# Fitting a helical minibinder to an anti-sigma factor antagonist

The surface that this binder covered on its target, an anti-sigma factor antagonist, was mostly helical. One stretch carried serines, leucines and a glycine, another offered an isoleucine and a phenylalanine, and nearby loops added a second phenylalanine and an aspartate. An 82-residue minibinder met this surface with its first and third helices.

Target sequence: MSVNTQVSADGQKLTISIKGRFDFAKHQAFRDSFGQVDNQRLNAIVVDLKEVTYLDSSALGMLLLLRDHAGGDDSDVRLVNSSSDVRKILAISNFDKLFDIS

Starting binder sequence: SKKEEKIIEKLQDFIFEAARLIARVLRLPKGGKKERKALEKLKKELEELKKESEDEDIKEIIQSAIDDVEQIIEEVKEMEAQ

Structure prediction before any mutation:
Amino acid sequence: MSVNTQVSADGQKLTISIKGRFDFAKHQAFRDSFGQVDNQRLNAIVVDLKEVTYLDSSALGMLLLLRDHAGGDDSDVRLVNSSSDVRKILAISNFDKLFDIS
Amino acid sequence: SKKEEKIIEKLQDFIFEAARLIARVLRLPKGGKKERKALEKLKKELEELKKESEDEDIKEIIQSAIDDVEQIIEEVKEMEAQ
Repeated sequence: MSVNTQVSADGQKLTISIKGRFDFAKHQAFRDSFGQVDNQRLNAIVVDLKEVTYLDSSALGMLLLLRDHAGGDDSDVRLVNSSSDVRKILAISNFDKLFDIS
Repeated sequence: SKKEEKIIEKLQDFIFEAARLIARVLRLPKGGKKERKALEKLKKELEELKKESEDEDIKEIIQSAIDDVEQIIEEVKEMEAQ
């Protein structure tokens, strides 16, 4: 589906993969991707943006929600595989100061 | 130009504010009216910012932000009605 999750074998790393438009329509699926694993202790969260074709301000809000869930300033949330267009949006919003982007 | 650079800086602030408002809405499924009203005010500020720009590429970027915020406002209204 458009939002898929995978948890590592040791239960410490959550990978959230998003396909297509990363916009408000995906907010429930995105919240479920990390809310449904509330009984596990995660050390790392990866958001894989490889298949994201479009990202808007609602997606930025969802990423901030995820960061707060992961511990805010103590969080280890990484955004990986963004396209050049998505990377530009992340840079213009100063998200590179809040996330590890690669 | 210096004028357009200042417009870009304001746009960056508005985009980040929209993201913060959306994050607040997503934490409060029954609350959101204040955030929706703030988003509506932000949309008006973006519309005024677009009028200040003389660069058509920058106007298009601002218009895209306006469209995104409008769609978010409509979706938040639907959440309130539930």

All structures and outcomes here came from computer prediction, and none was measured in an experiment. Each round made one or more replacements in the template, meaning the best design so far, and compared the variant with it.

## The two contact helices

Round 1 changed binder Arg20 to Pro in helix 1, where the arginine had only grazed target Leu64. Predicted affinity fell, and the variant could not be placed reliably on the target. Proline lacks the backbone NH that a helix needs for hydrogen bonding, so distortion of the helix probably mattered more than loss of the light contact.

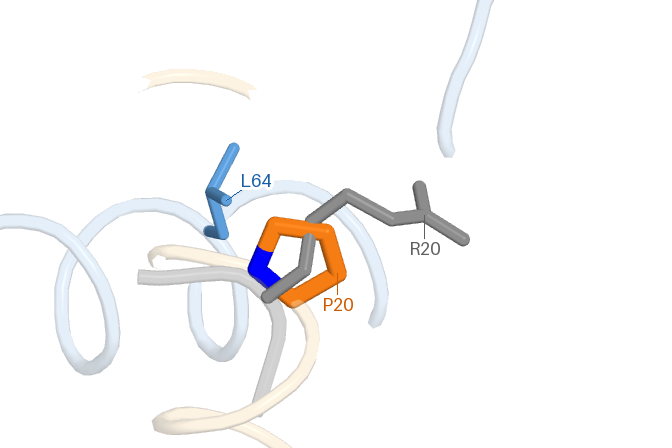
Binder Arg20 to Pro beside target Leu64, with the old side chain in gray, the new one in orange and the target in blue. In every panel, a dashed line is a polar contact in that particular model; only those that persist from model to model count as bonds in the text.

Round 2 changed Ala65 to Val in binder helix 3, at a position without stable contact with the target. The calculation showed no real preference, so alanine stayed. Valine found no consistent partner either, which may explain the indifference.

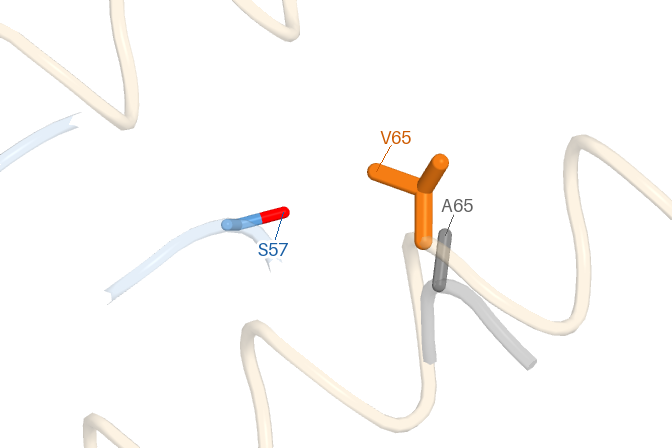
Binder Ala65 to Val, shown with target Ser57.

In round 3 the replacement was binder Ile15 to His, on helix 1 at the fringe of target Leu60 and Ser93. Predicted affinity was about the same, and the template kept isoleucine. Histidine formed a hydrogen bond to target Ser57, but a polar group must shed water to enter an interface, and that cost may have cancelled the gain.

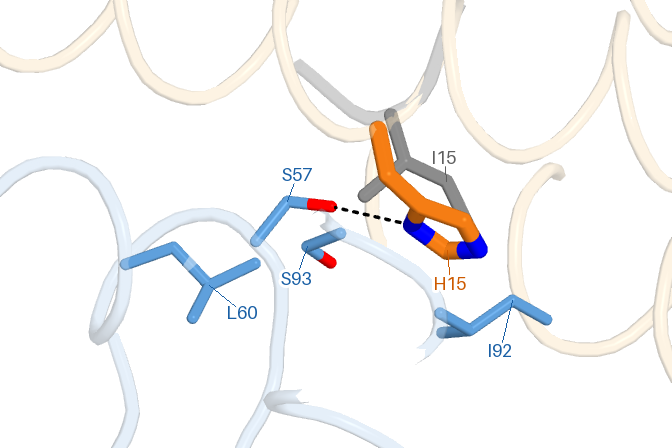
Binder Ile15 to His among target Ser57, Leu60, Ile92 and Ser93.

Round 4 changed binder Gln12 to Ile in helix 1. The glutamine had rested against target Ile92 and hydrogen-bonded to its backbone. The replacement was disfavored by the calculation, which gave no dependable bound arrangement. An isoleucine side chain cannot make that bond, suggesting that the glutamine amide helped to position the helix.

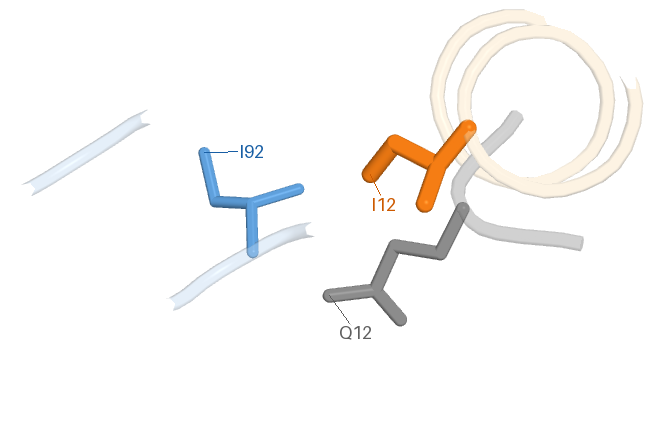
Binder Gln12 to Ile next to target Ile92.

Round 5 changed binder Ala19 to Lys, where the alanine's methyl group had projected from helix 1 against target Leu60. Predicted affinity decreased, and the binder's position became uncertain. The helices probably approached too closely here to admit a long, charged side chain. The starting design remained the template.

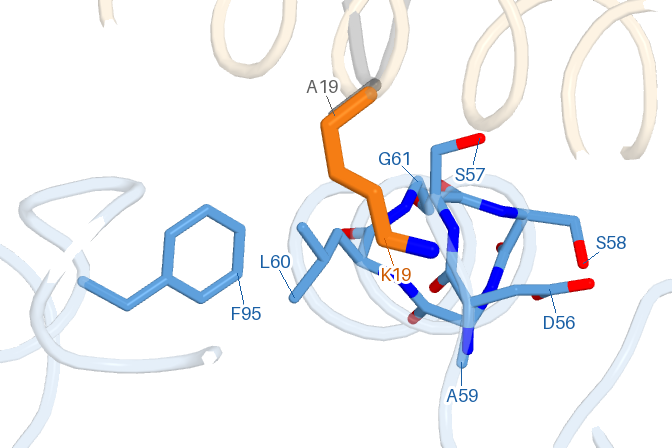
Binder Ala19 to Lys, overlaid on the template's pose, with target residues including Ser57, Leu60, Gly61 and Phe95.

## The flanks at target Ile92 and Phe24

Round 6 combined binder Phe16 to Leu in helix 1 with Ile61 to Leu in helix 3. The phenylalanine had lain against target Phe95 and Leu98, while the isoleucine had no lasting target contact. Predicted affinity rose, and both replacements entered the template.

Binder Leu16 only skimmed the target, but Leu61 reached target Ile92, and binder Asp68 gained a hydrogen bond to target Ser57. The gains on helix 3 may have outweighed looser packing on helix 1, although neither replacement was tested alone.

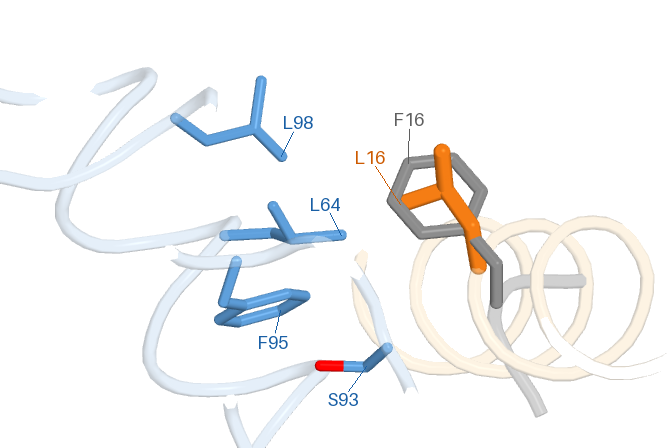
Binder Phe16 to Leu facing target Leu64, Ser93, Phe95 and Leu98.

Round 7 changed binder Ile8 to Phe, early in helix 1, where isoleucine had brushed target Ile92. Predicted affinity hardly moved, and the template was unchanged. The ring made similarly marginal contact, so its extra surface apparently went unused.

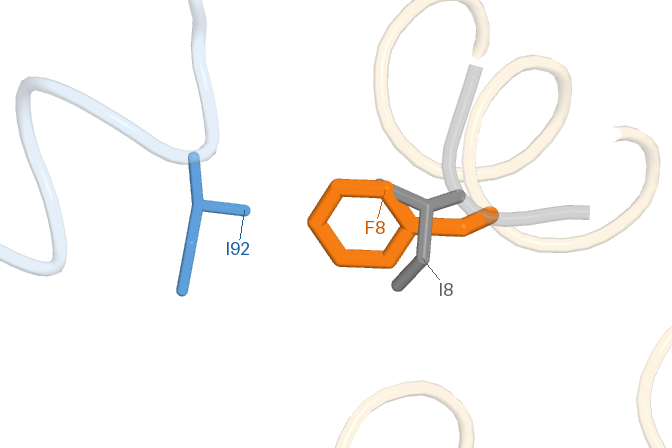
Binder Ile8 to Phe beside target Ile92.

In round 8 the replacement was binder Glu75 to Phe, at a helix 3 position lying against the target's loop residue Phe24. It was favored by the calculation and carried forward.

The new ring kept the same partner, and an aromatic side chain plausibly suited that nonpolar neighbor better than a carboxylate had. Other contacts shifted too. Binder Ser64 gained a hydrogen bond to target Tyr54, and binder Gln71 met target Phe24, while binder Ile15, Ile72 and Met79 lost their packing against target Ser93, Ser58 and Phe24, respectively.

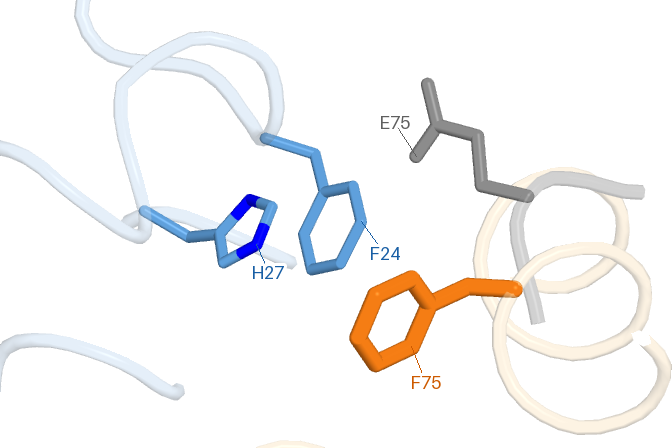
Binder Glu75 to Phe with target Phe24 and His27.

Round 9 tried binder Ile8 to Phe on this template, in which the isoleucine had no persistent target contact. Predicted affinity increased, and Phe8 was kept. The ring settled against target Ile92, as did binder Leu61, while binder Ile15 met target Ser93 and binder Arg20 met target Leu64. The contrast with round 7 suggests that Phe75 had altered how the binder sat, bringing the ring within useful reach.

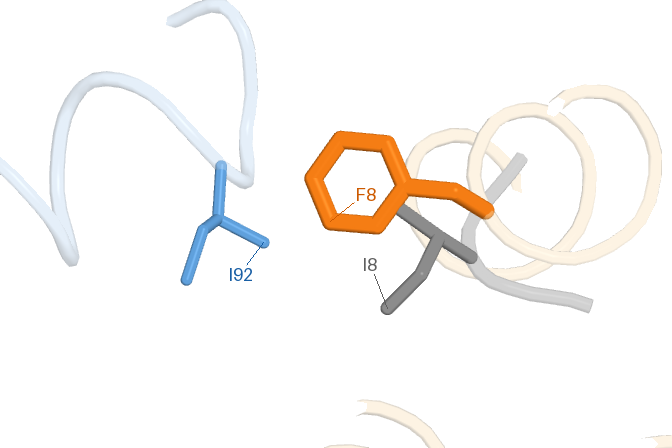
Binder Ile8 to Phe, shown with target Ile92.

Round 10 changed binder Gln71 to Arg in helix 3, where glutamine had made glancing contact with target Phe24, Asp56 and Ser58. Predicted affinity fell sharply, so glutamine stayed. Yet arginine hydrogen-bonded to target Tyr54, and binder Ile72 regained its contact with target Ser58. These contacts did not explain the loss, a reminder that an added hydrogen bond need not improve a design.

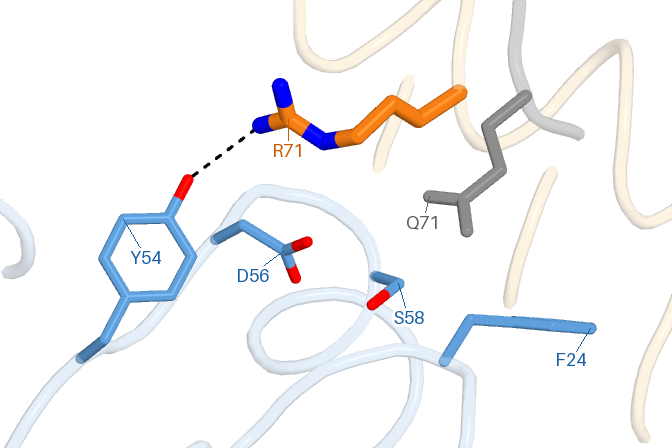
Binder Gln71 to Arg among target Phe24, Tyr54, Asp56 and Ser58.

## Helix 1 across target Leu60 and Gly61

Round 11 paired binder Leu26 to Glu with Phe75 to Tyr. The leucine had nestled among target Phe24, His27, Met62 and Leu65, with its backbone hydrogen-bonded to target Arg31, and Phe75 had leaned on target Phe24. The pair was strongly disfavored by the calculation, and no reliable complex emerged. Burying a charge in a largely nonpolar pocket was a likely cause, though the tyrosine's share could not be separated.

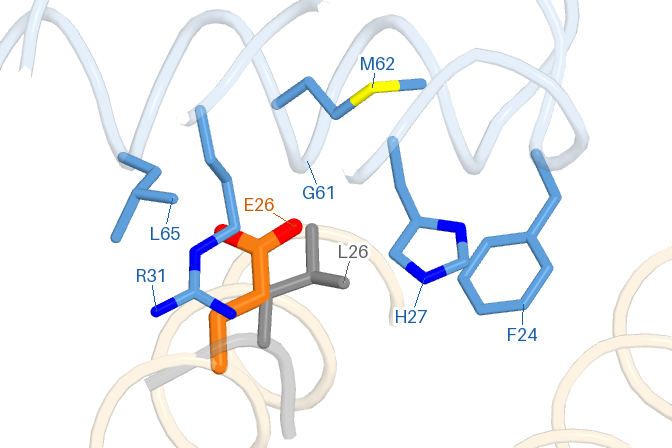
Binder Leu26 to Glu, overlaid on the template's pose, with target residues including Phe24, His27, Arg31, Met62 and Leu65.

Round 12 combined binder Ala19 to Arg with Phe75 to Tyr, at positions that had touched target Leu60 and Phe24, respectively. Predicted affinity decreased greatly, and the binder had no well-defined placement. Like lysine in round 5, arginine probably brought too much bulk and charge to a tight spot. Tyrosine was shared with round 11, however, and could have contributed to both losses.

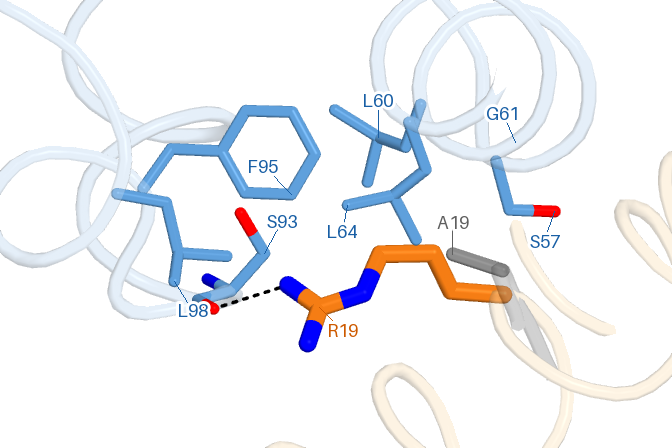
Binder Ala19 to Arg, with target residues including Ser57, Leu60, Gly61, Leu64 and Phe95.

Round 13 returned to binder Ile15 to His, with the isoleucine now seated against target Ser93. Predicted affinity fell steeply. Histidine again hydrogen-bonded to target Ser57 and also contacted target Ile92 and Ser93, while binder Gln12 gained a bond to the backbone of target Ala91. However, binder Arg20 and Leu61 lost their packing against target Leu64 and Ile92. A replacement tolerated in round 3 may now have disturbed packing that the starting design lacked.

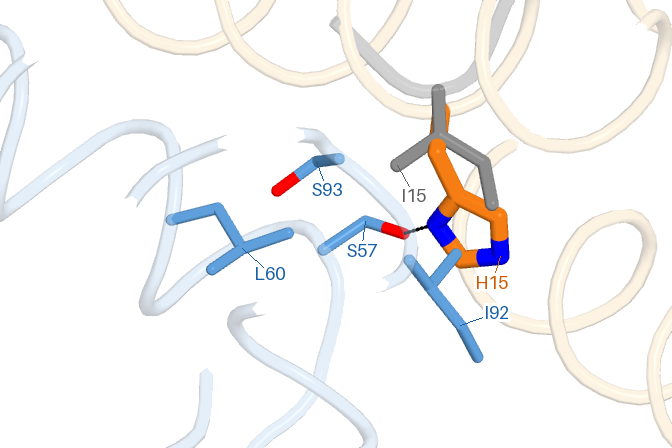
Binder Ile15 to His beside target Ser57, Leu60, Ile92 and Ser93.

Round 14 changed binder Ile22 to Phe, where isoleucine had covered target Ser57, Ser58 and Gly61. The calculation strongly disfavored it, leaving the round 9 template in place.

The ring kept target Ser58 but otherwise turned to target Phe24 and His27. Binder Leu26 lost target Phe24 and Met62, and binder Ile72 lost target Phe24. New contacts from binder Leu26 to target Arg31 and binder Phe75 to target His27 evidently did not compensate. The larger side chain seemed to crowd its own neighbors out of position.

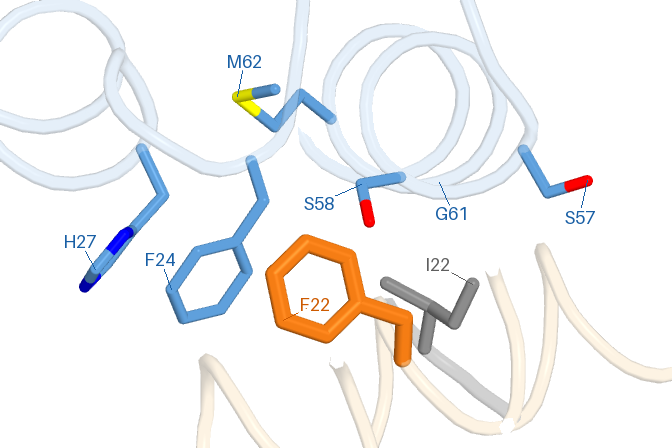
Binder Ile22 to Phe among target Phe24, His27, Ser57, Ser58, Gly61 and Met62.

Round 15 joined binder Leu16 to Phe with Ala23 to Met. The leucine had lightly touched target Leu64, Ser93, Phe95 and Leu98, and the alanine had sat against target Gly61. Predicted affinity rose, and the variant became the template.

Phe16 restored the packing against target Phe95 and Leu98, while Met23 stretched across target Gly61, Leu64 and Leu65. Glycine leaves room on a helix surface that a flexible methionine can fill. Both replacements plausibly buried more nonpolar surface, but their effects were not separated.

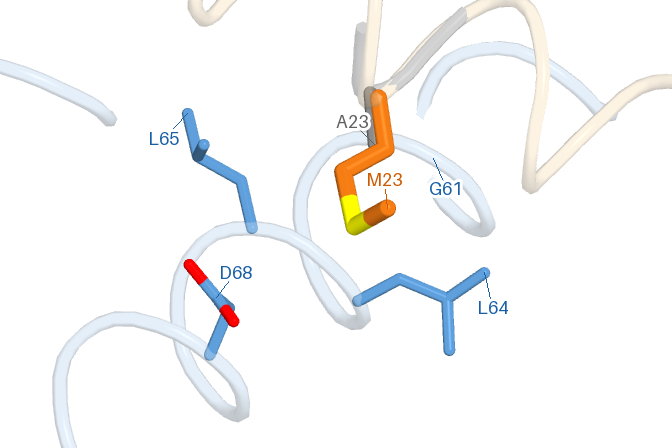
Binder Ala23 to Met with the target's Gly61, Leu64, Leu65 and Asp68.

## Around target Ser57

Round 16 changed binder Asp68 to Thr in helix 3. The aspartate had contacted target Asp56, despite their like charges, and had lain against target Ser57, hydrogen-bonding to both its side chain and its backbone. Predicted affinity decreased, so aspartate stayed.

Threonine touched target Ser57 and Ser58 without those bonds, and binder Ile22 lost contact with target Ser57. The hydrogen bonds were probably worth more than relief from the charge repulsion.

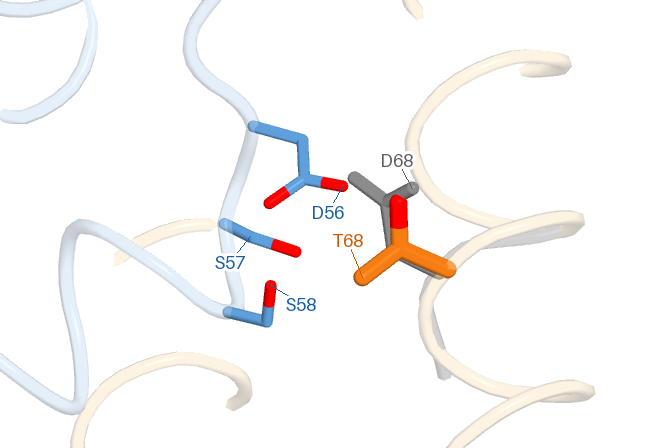
Binder Asp68 to Thr beside target Asp56, Ser57 and Ser58.

In round 17 the replacement was binder Ile15 to Val, where isoleucine now made light contact with target Ser57, Leu60, Ile92 and Ser93. It was disfavored by the calculation and set aside. Valine, one carbon smaller, no longer reached target Ile92, suggesting that even a loosely fitted isoleucine filled useful space.

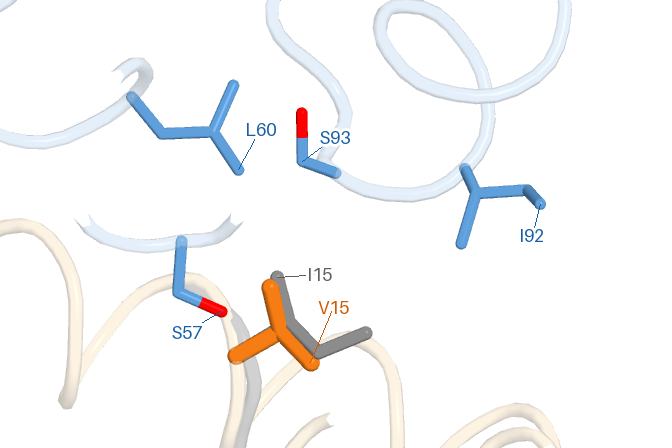
Binder Ile15 to Val among target Ser57, Leu60, Ile92 and Ser93.

Round 18 revisited binder Ala65 to Val, with the alanine now just reaching target Ser57. Predicted affinity increased, and valine was kept. It made the same faint contact, so the contacts did not account for the gain or for the difference from round 2.

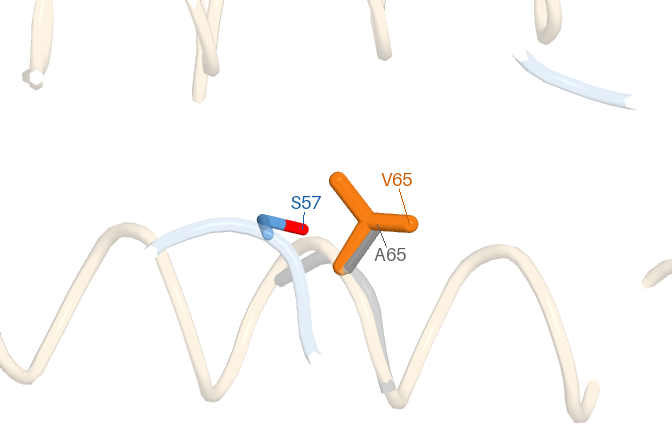
Binder Ala65 to Val next to target Ser57.

## The interface as a whole

The round 18 design ranked best overall, with a confidently modelled interface and a predicted affinity far above that of the start. It carried Ile8 to Phe, Ala23 to Met, Ile61 to Leu, Ala65 to Val and Glu75 to Phe, while position 16 had returned to phenylalanine.

Final binder sequence: SKKEEKIFEKLQDFIFEAARLIMRVLRLPKGGKKERKALEKLKKELEELKKESEDEDIKELIQSVIDDVEQIIEFVKEMEAQ

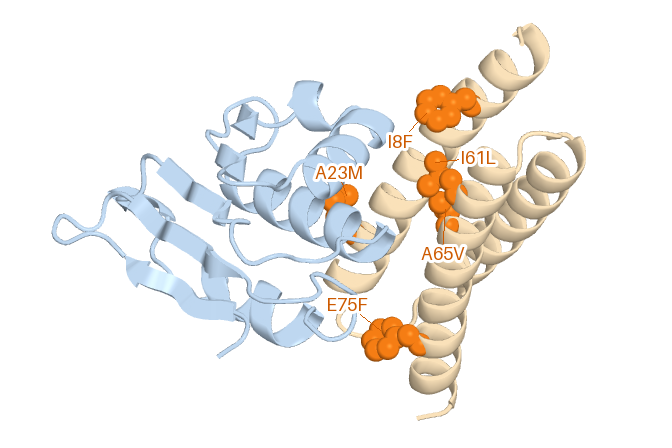
The whole final complex, with the target in pale blue, the binder in pale orange and the side chains that differ from the start as orange spheres.

The predictions favored a mostly nonpolar face on binder helix 1, sized to the surface opposite. Aromatic rings suited position 8, against target Ile92, and position 16, against target Phe95 and Leu98. The middle called for a small residue at 19 and isoleucines at 15 and 22. Farther along, binder Met23 covered target Gly61 and nearby leucines, and binder Leu26 sat among target Phe24, His27 and Met62. On helix 3, the calculation favored phenylalanine at 75 against target Phe24, with leucine at 61 and valine at 65 in the best design. Support for positions 16, 23, 26 and 61 came only from paired replacements, and the gains at 8 and 65 depended on the template.

The favored polar residues were binder Gln12 at the backbone of target Ile92, binder Asp68 at target Ser57, and binder Gln71 beside target Phe24. Binder Arg27 also formed a salt bridge with the target's own Asp68, although it was never varied. The predictions argued against proline within helix 1, long charged side chains at 19 and probably a charge at 26. They also disfavored phenylalanine at 22, arginine at 71, histidine or valine at 15 in the later templates, and giving up the hydrogen bonds at binder positions 12 and 68.